# Tuning a nanobody against a response regulator receiver domain

The target is a protein containing a response regulator receiver domain, a fold typically used in two-component signalling. Its site combines an acidic helix, a short strand with the loop leading into it, and the C-terminal helix and tail.

Target sequence: MRCLLIDDSPRYLRAARALLEREGVAVVGMAQTGEEALARVAELRPDVTLVDINLSGESGFDLARRLTSGQHHDGRPQVILISSHSADDFEDLIESSPAAGFLDKSNLSAAAIASLVGAD

Starting nanobody: EVQLVESGGGLVQPGGSLRLSCAASGFTNFNYAFAWFRQAPGKEREGVSGIRVNNGNTYYADSVKGRFTISSDNAKNTVYLQMNSLRPEDTAVYYCARQRFNRYGVLDPSNYDYWGKGTLVTVSS

Nothing here is measured: every structure and every effect comes from a structure prediction model. Residues are numbered sequentially along each chain, not by an antibody scheme.

At the start, the binder's CDR3 loop does much of the work. Its R100 meets the target's acidic E91, D92 and E95, F101 lies against the same helix, N102 pairs with the target's strand, and Y104 reaches toward the C-terminal helix. From CDR2, R52, N55 and Y59 hydrogen-bond to target S115. Each trial mutates the working design, the best so far, and is judged against it.

## CDR3 and the contacts at target S115

Trial 1. What does Y104V+D113H do?

Result: The design ranks about the same, and the working design stays. Binder Y104 packs against target L103, A112 and S115; the smaller valine keeps L103 and A112 but misses S115, as does the packing of binder R52. Binder D113 sits near the like charge of target E91, while histidine makes no steady contact. Lost packing and relieved repulsion may cancel, or neither may matter much.

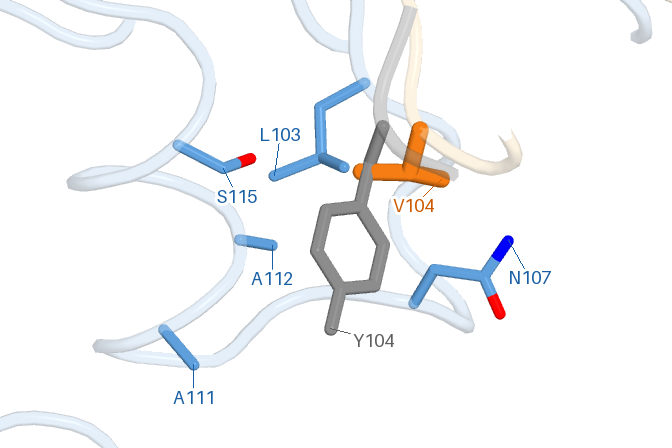
Y104V beside target L103, A112 and S115, with the old side chain gray, the new one orange and target residues blue, as in all close-ups. Only one of the repeated predictions is pictured each time, with dashes for its possible hydrogen bonds; the description keeps to bonds found in a majority of the models.

Trial 2. How does Y59A+R100K fare?

Result: Predicted affinity is essentially unchanged, and the pair is not kept. Alanine gives up binder Y59's hydrogen bond to target S115. Lysine preserves R100's positive charge, its packing on target E91 and E95 and its salt bridges to E91 and D92, but not the bridge to E95. In this setting, the lost bonds appear dispensable.

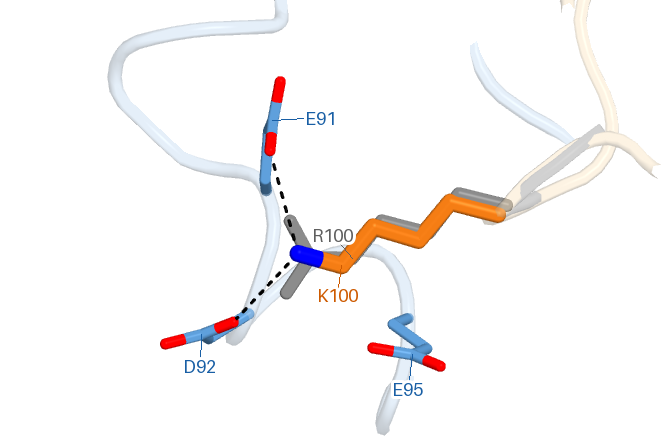
R100K with target E91, D92 and E95.

Trial 3. What happens with F101I+R103S?

Result: Computed binding holds level, so the working design stands. Binder F101 rests on target A87, E91, I94, E95 and F102; isoleucine retains A87, I94 and F102. Binder R103 only grazes target A87, F102 and L116, and serine grazes just L116.

The nanobody also shifts position. Its F30 gains packing on target I94, E95 and G101, while its N55 loses S115 and G118 and its Y59 loses S115. The tie may reflect one set of contacts traded for another.

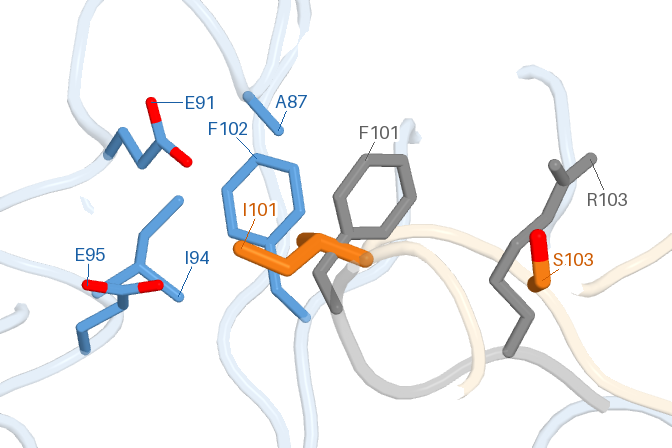
F101I+R103S with target A87, E91, I94, E95 and F102, the old binder laid onto the new pose.

## CDR3 along the acidic helix and the strand

Trial 4. What is the effect of R100N?

Result: The design ranks far lower and is dropped. The model cannot place it on the target with confidence. Asparagine is short and neutral, so it cannot reproduce the arginine's salt bridges to target E91, D92 and E95, a likely reason for the fall.

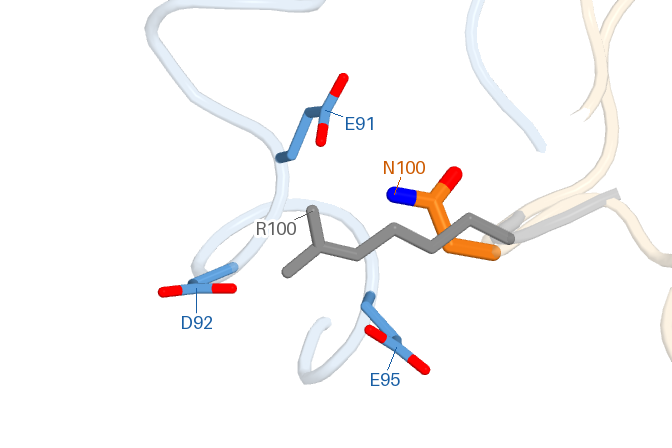
R100N with target E91, D92 and E95.

Trial 5. And R100Y?

Result: This variant comes out far behind in the prediction, again without a reliable pose. Tyrosine has bulk for packing and a hydroxyl for hydrogen bonding, but no positive charge. Together with the asparagine and lysine variants, it suggests that the target's acidic cluster needs a cation opposite it.

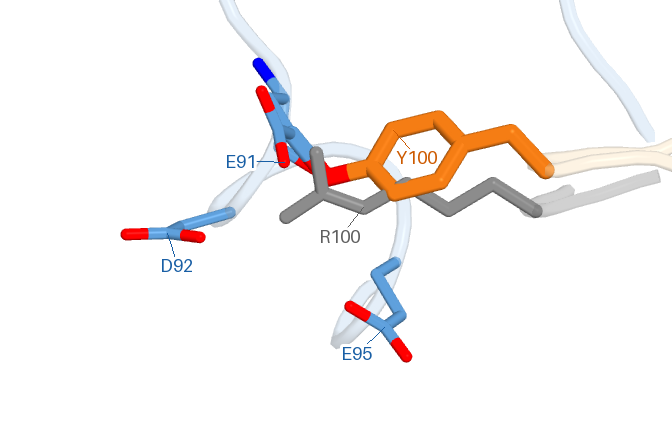
R100Y with target E91, D92 and E95.

Trial 6. What does N102F do?

Result: Predicted affinity decreases sharply, and no dependable complex emerges. Binder N102 hydrogen-bonds to the backbone of target A100 and pairs backbone to backbone with target F102. A phenyl ring offers no hydrogen bond of its own, and its bulk may prevent the close approach that backbone pairing needs.

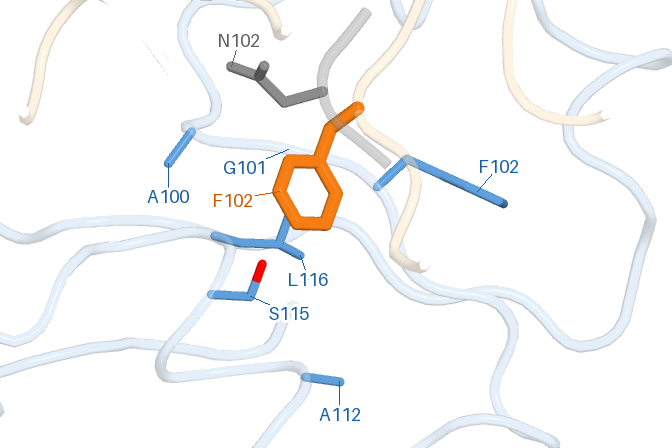
N102F with target A100, G101, F102, A112, S115 and L116, the variant laid onto the earlier design's pose.

Trial 7. How does R103V compare?

Result: The modelled interaction gets weaker, and the mutation is set aside. Valine still brushes target F102 and L116 but no longer A87, and binder F101 loses its packing on target F102. Although position 103 has little direct contact, it may influence how its neighbours in the loop sit.

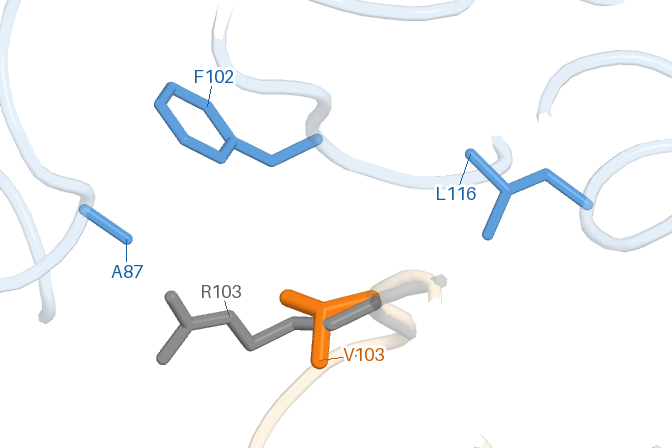
R103V with target A87, F102 and L116.

Trial 8. What follows from F101H?

Result: Computed binding goes down steeply, leaving no trustworthy pose. Histidine keeps a flat ring but is smaller and more polar than phenylalanine. It is probably a poor match for the nonpolar surface of target A87, I94 and F102.

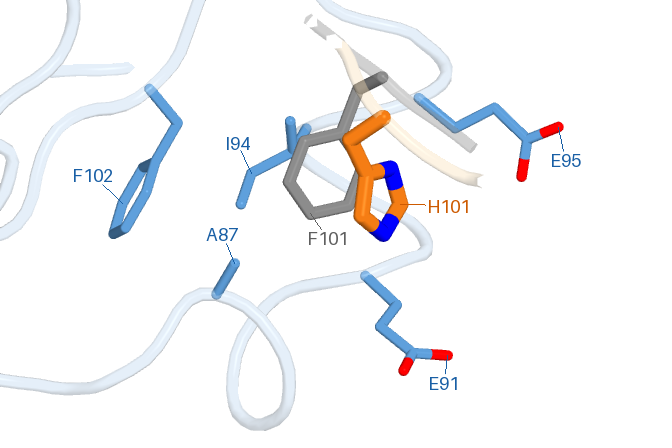
F101H with target A87, E91, I94, E95 and F102.

Trial 9. What about R103F?

Result: It ranks far lower, and the binder's placement becomes uncertain. The arginine's faint contacts with target A87, F102 and L116 hardly explain so large a loss. Since serine and valine at this position both allow a defined complex, a rigid, bulky ring may crowd the loop.

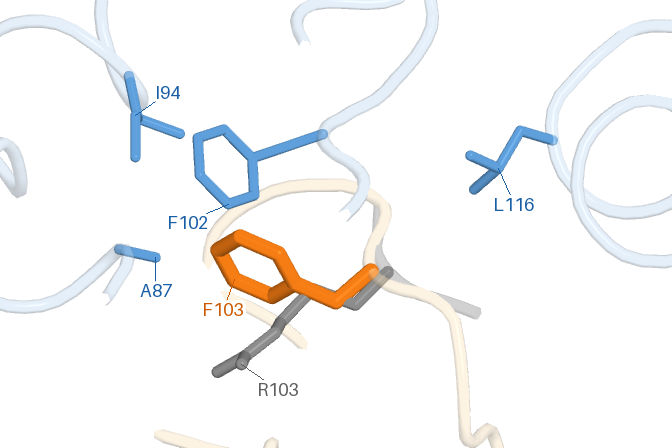
R103F with target A87, I94, F102 and L116.

Trial 10. How does F101L fare?

Result: The modelled interaction gets much weaker, with no convincing arrangement on the target. Leucine is hydrophobic like phenylalanine but lacks its broad, flat face, so nonpolar character alone seems insufficient. Isoleucine is tolerated in trial 3, but alongside R103S and in a shifted pose, so the cases are not directly comparable.

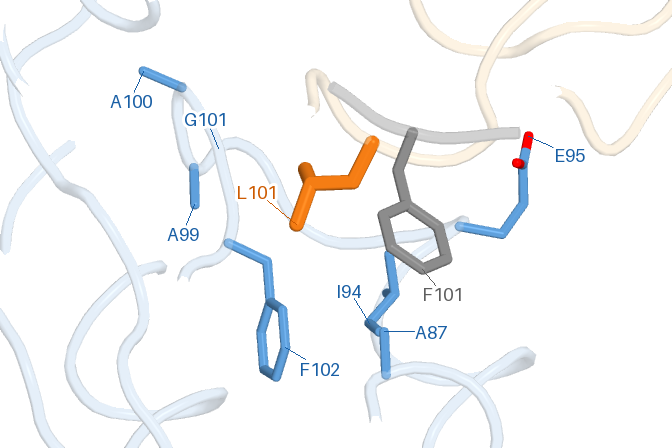
F101L with target A87, I94, E95, A99, A100, G101 and F102.

Trial 11. What does N57G+N102K do?

Result: The pair comes out far behind in the prediction and yields no settled pose. Binder N57, in CDR2, only skims target A114, S115 and G118, whereas binder N102 bonds to the target's backbone. Given trial 6, the long, charged lysine is the likelier cause, but the added flexibility of glycine could contribute.

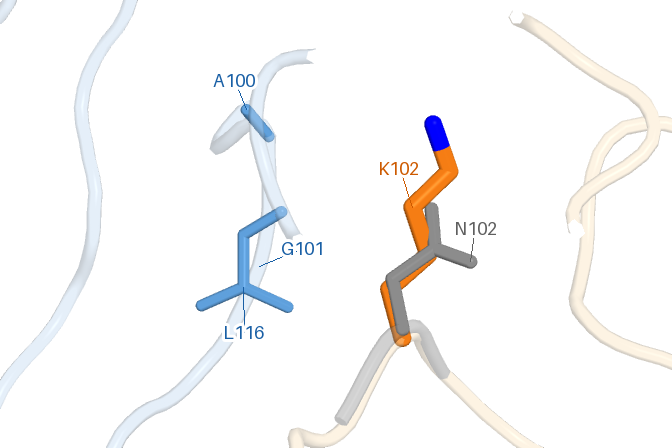
N102K with target A100, G101 and L116.

Trial 12. What happens with F101W?

Result: Predicted affinity decreases, so tryptophan is not adopted. The larger ring keeps target E91, I94, E95 and F102 but loses A87. Binder Y32 and N57 gain hydrogen bonds to the backbones of target E95 and G118, respectively, and binder Y104 gains packing on target A111. Binder R52 loses its packing on target S115, and binder N55 lets go of S115 and G118. The ring may be too large to seat as well as phenylalanine.

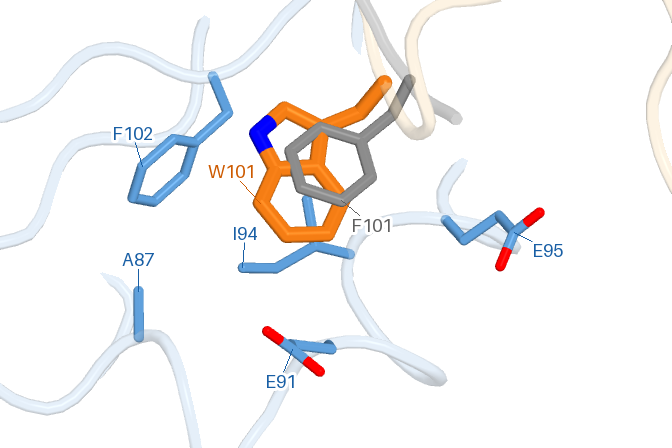
F101W with target A87, E91, I94, E95 and F102.

Trial 13. And F101Y?

Result: The ranking barely moves, and the working design keeps phenylalanine. Tyrosine packs on all the same target residues, A87 included, suggesting that a six-membered aromatic ring fits this surface. Binder Y32 gains the bond to target E95's backbone, and binder N57 and Y59 bond to target D120. Binder R52 and N55 lose the same contacts as with tryptophan.

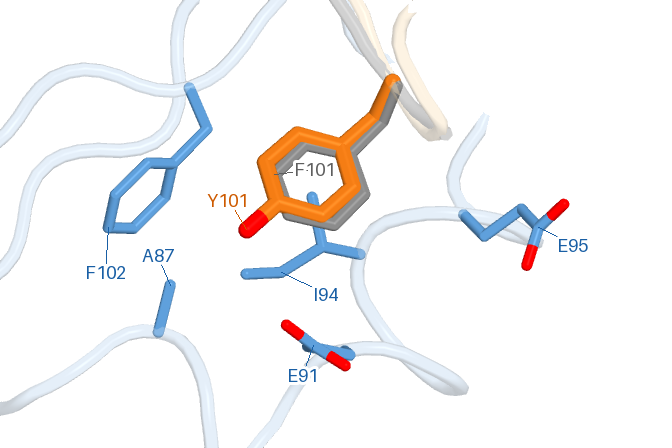
F101Y with target A87, E91, I94, E95 and F102.

Trial 14. What is the effect of R103V+D113S?

Result: The design ranks higher and becomes the working design. Valine again just brushes target F102 and L116. Serine makes no steady contact, but it removes binder D113's negative charge from beside target E91. Binder Y32 now bonds to target E95's backbone, and binder N57 to target G118's backbone and D120. Binder R52 loses its packing on target S115, and binder N55 its hold on S115 and G118.

Because R103V alone ranks lower, D113S makes the difference in this pair, plausibly by easing repulsion. It is not tested alone, however, and removing that charge with Y104V+D113H brings no net gain.

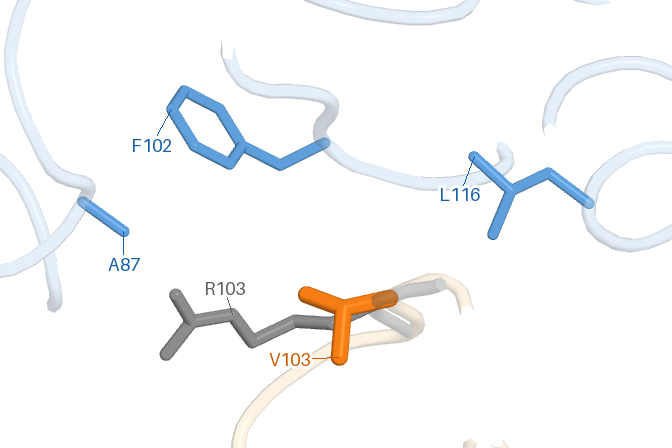
R103V with target A87, F102 and L116.

Trial 15. What does R100K do in this background?

Result: Computed binding goes down drastically, and the model no longer settles on a pose, so arginine stays. The same mutation is tolerated alongside Y59A in the starting design. Arginine's broad charged group can span target E91, D92 and E95 more readily than lysine's amine, which may matter more here. The contacts do not show why the backgrounds differ.

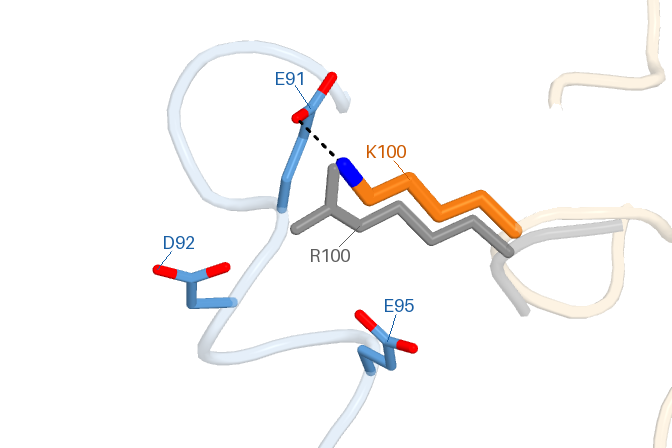
R100K with target E91, D92 and E95.

## CDR1 and CDR2 at the edges of the site

Trial 16. How does N29S fare?

Result: It comes out behind in the prediction and is discarded. Binder N29, in CDR1, lightly touches target E95, and serine has no lasting contact. The wider changes of trial 14 reverse: binder Y32 and N57 lose their new hydrogen bonds, while R52 and N55 recover their old contacts. This peripheral residue may affect how the whole nanobody sits.

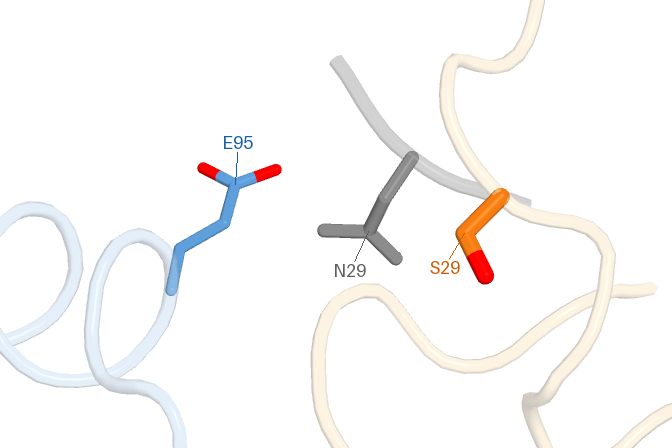
N29S with target E95.

Trial 17. What happens with Y32A?

Result: Predicted affinity increases, and Y32A joins the working design. Binder Y32 packs on target E95 and hydrogen-bonds to its backbone; alanine does neither, and nothing is gained elsewhere. The contacts therefore do not explain the improvement. The tyrosine may carry a cost in crowding or loop strain that outweighs its bond.

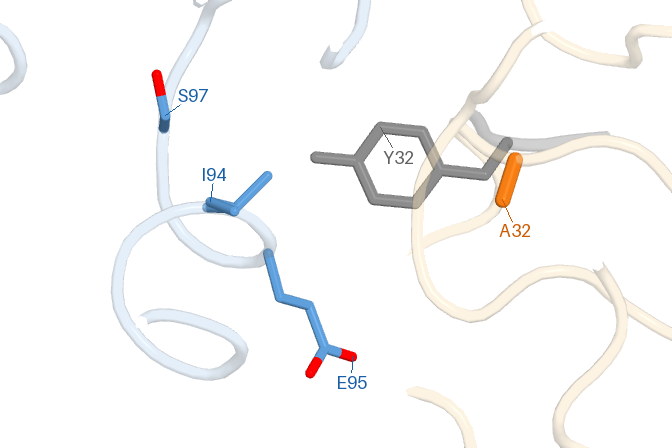
Y32A with target I94, E95 and S97.

Trial 18. What does N55H do?

Result: The modelled interaction gets much stronger, and the mutation is carried forward. In the working design, binder N55 makes only glancing contact with target S115 through G118. Histidine hydrogen-bonds to the backbones of S115 and G118 and packs on V117 and G118. Binder R52 also gains packing on target L116, and binder N57 a bond to target D120's backbone.

A helix end exposes backbone groups that lack partners. Histidine's polar ring can both bond to them and lie against the surface, which probably secures CDR2 as a whole.

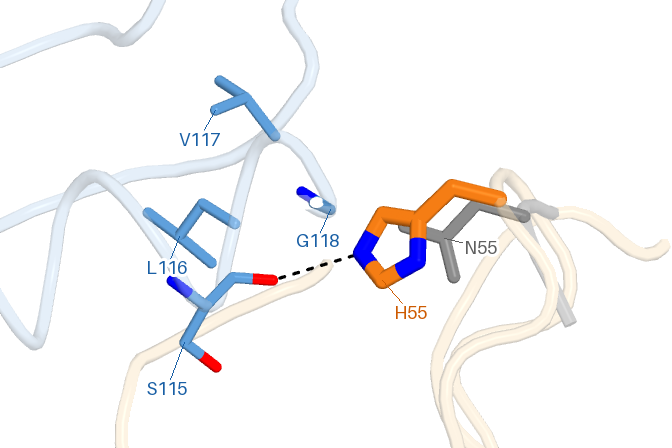
N55H with target S115, L116, V117 and G118.

## The whole interface

The best design overall carries Y32A+N55H+R103V+D113S. It ranks far higher than the start, and its interface is predicted with confidence.

Final sequence: EVQLVESGGGLVQPGGSLRLSCAASGFTNFNAAFAWFRQAPGKEREGVSGIRVNHGNTYYADSVKGRFTISSDNAKNTVYLQMNSLRPEDTAVYYCARQRFNVYGVLDPSNYSYWGKGTLVTVSS

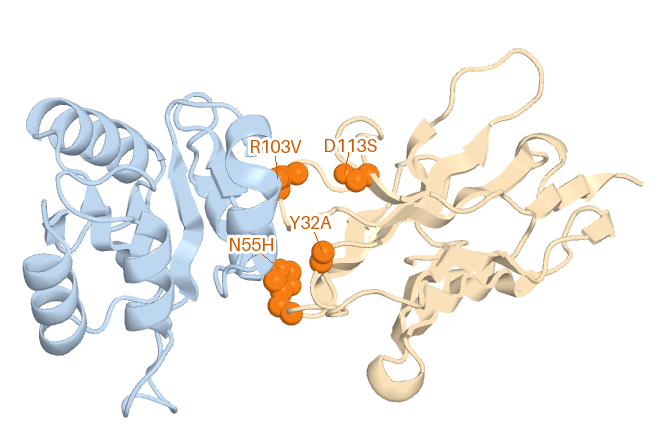
The final complex, with the target pale blue, the binder pale orange and side chains that differ from the start as orange spheres.

What does this target want from a binder?

The predictions favor a CDR3 core of R100, F101 and N102. Position 100 needs a positive charge facing target E91, D92 and E95, and arginine is more dependable than lysine. Position 101 does best with phenylalanine or tyrosine over target A87, I94 and F102. Position 102 favors the small, polar asparagine against the target's backbone. Binder Y104 adds packing on target A111, A112 and S115, though valine is tolerated there alongside D113H.

At the target's C-terminal end, the predictions favor polar CDR2 side chains: histidine at binder position 55, supported by R52 on target S115 and L116, N57 on G118 and D120, and Y59 on D120. Around the edges, they favor keeping binder N29, alanine at 32, and neutral serine at 113 paired with valine at 103.

They disfavor neutral residues at binder position 100, histidine, leucine or tryptophan at 101, and phenylalanine at 102 or 103. Lysine at 102 and an acidic side chain near target E91 are also probably best avoided.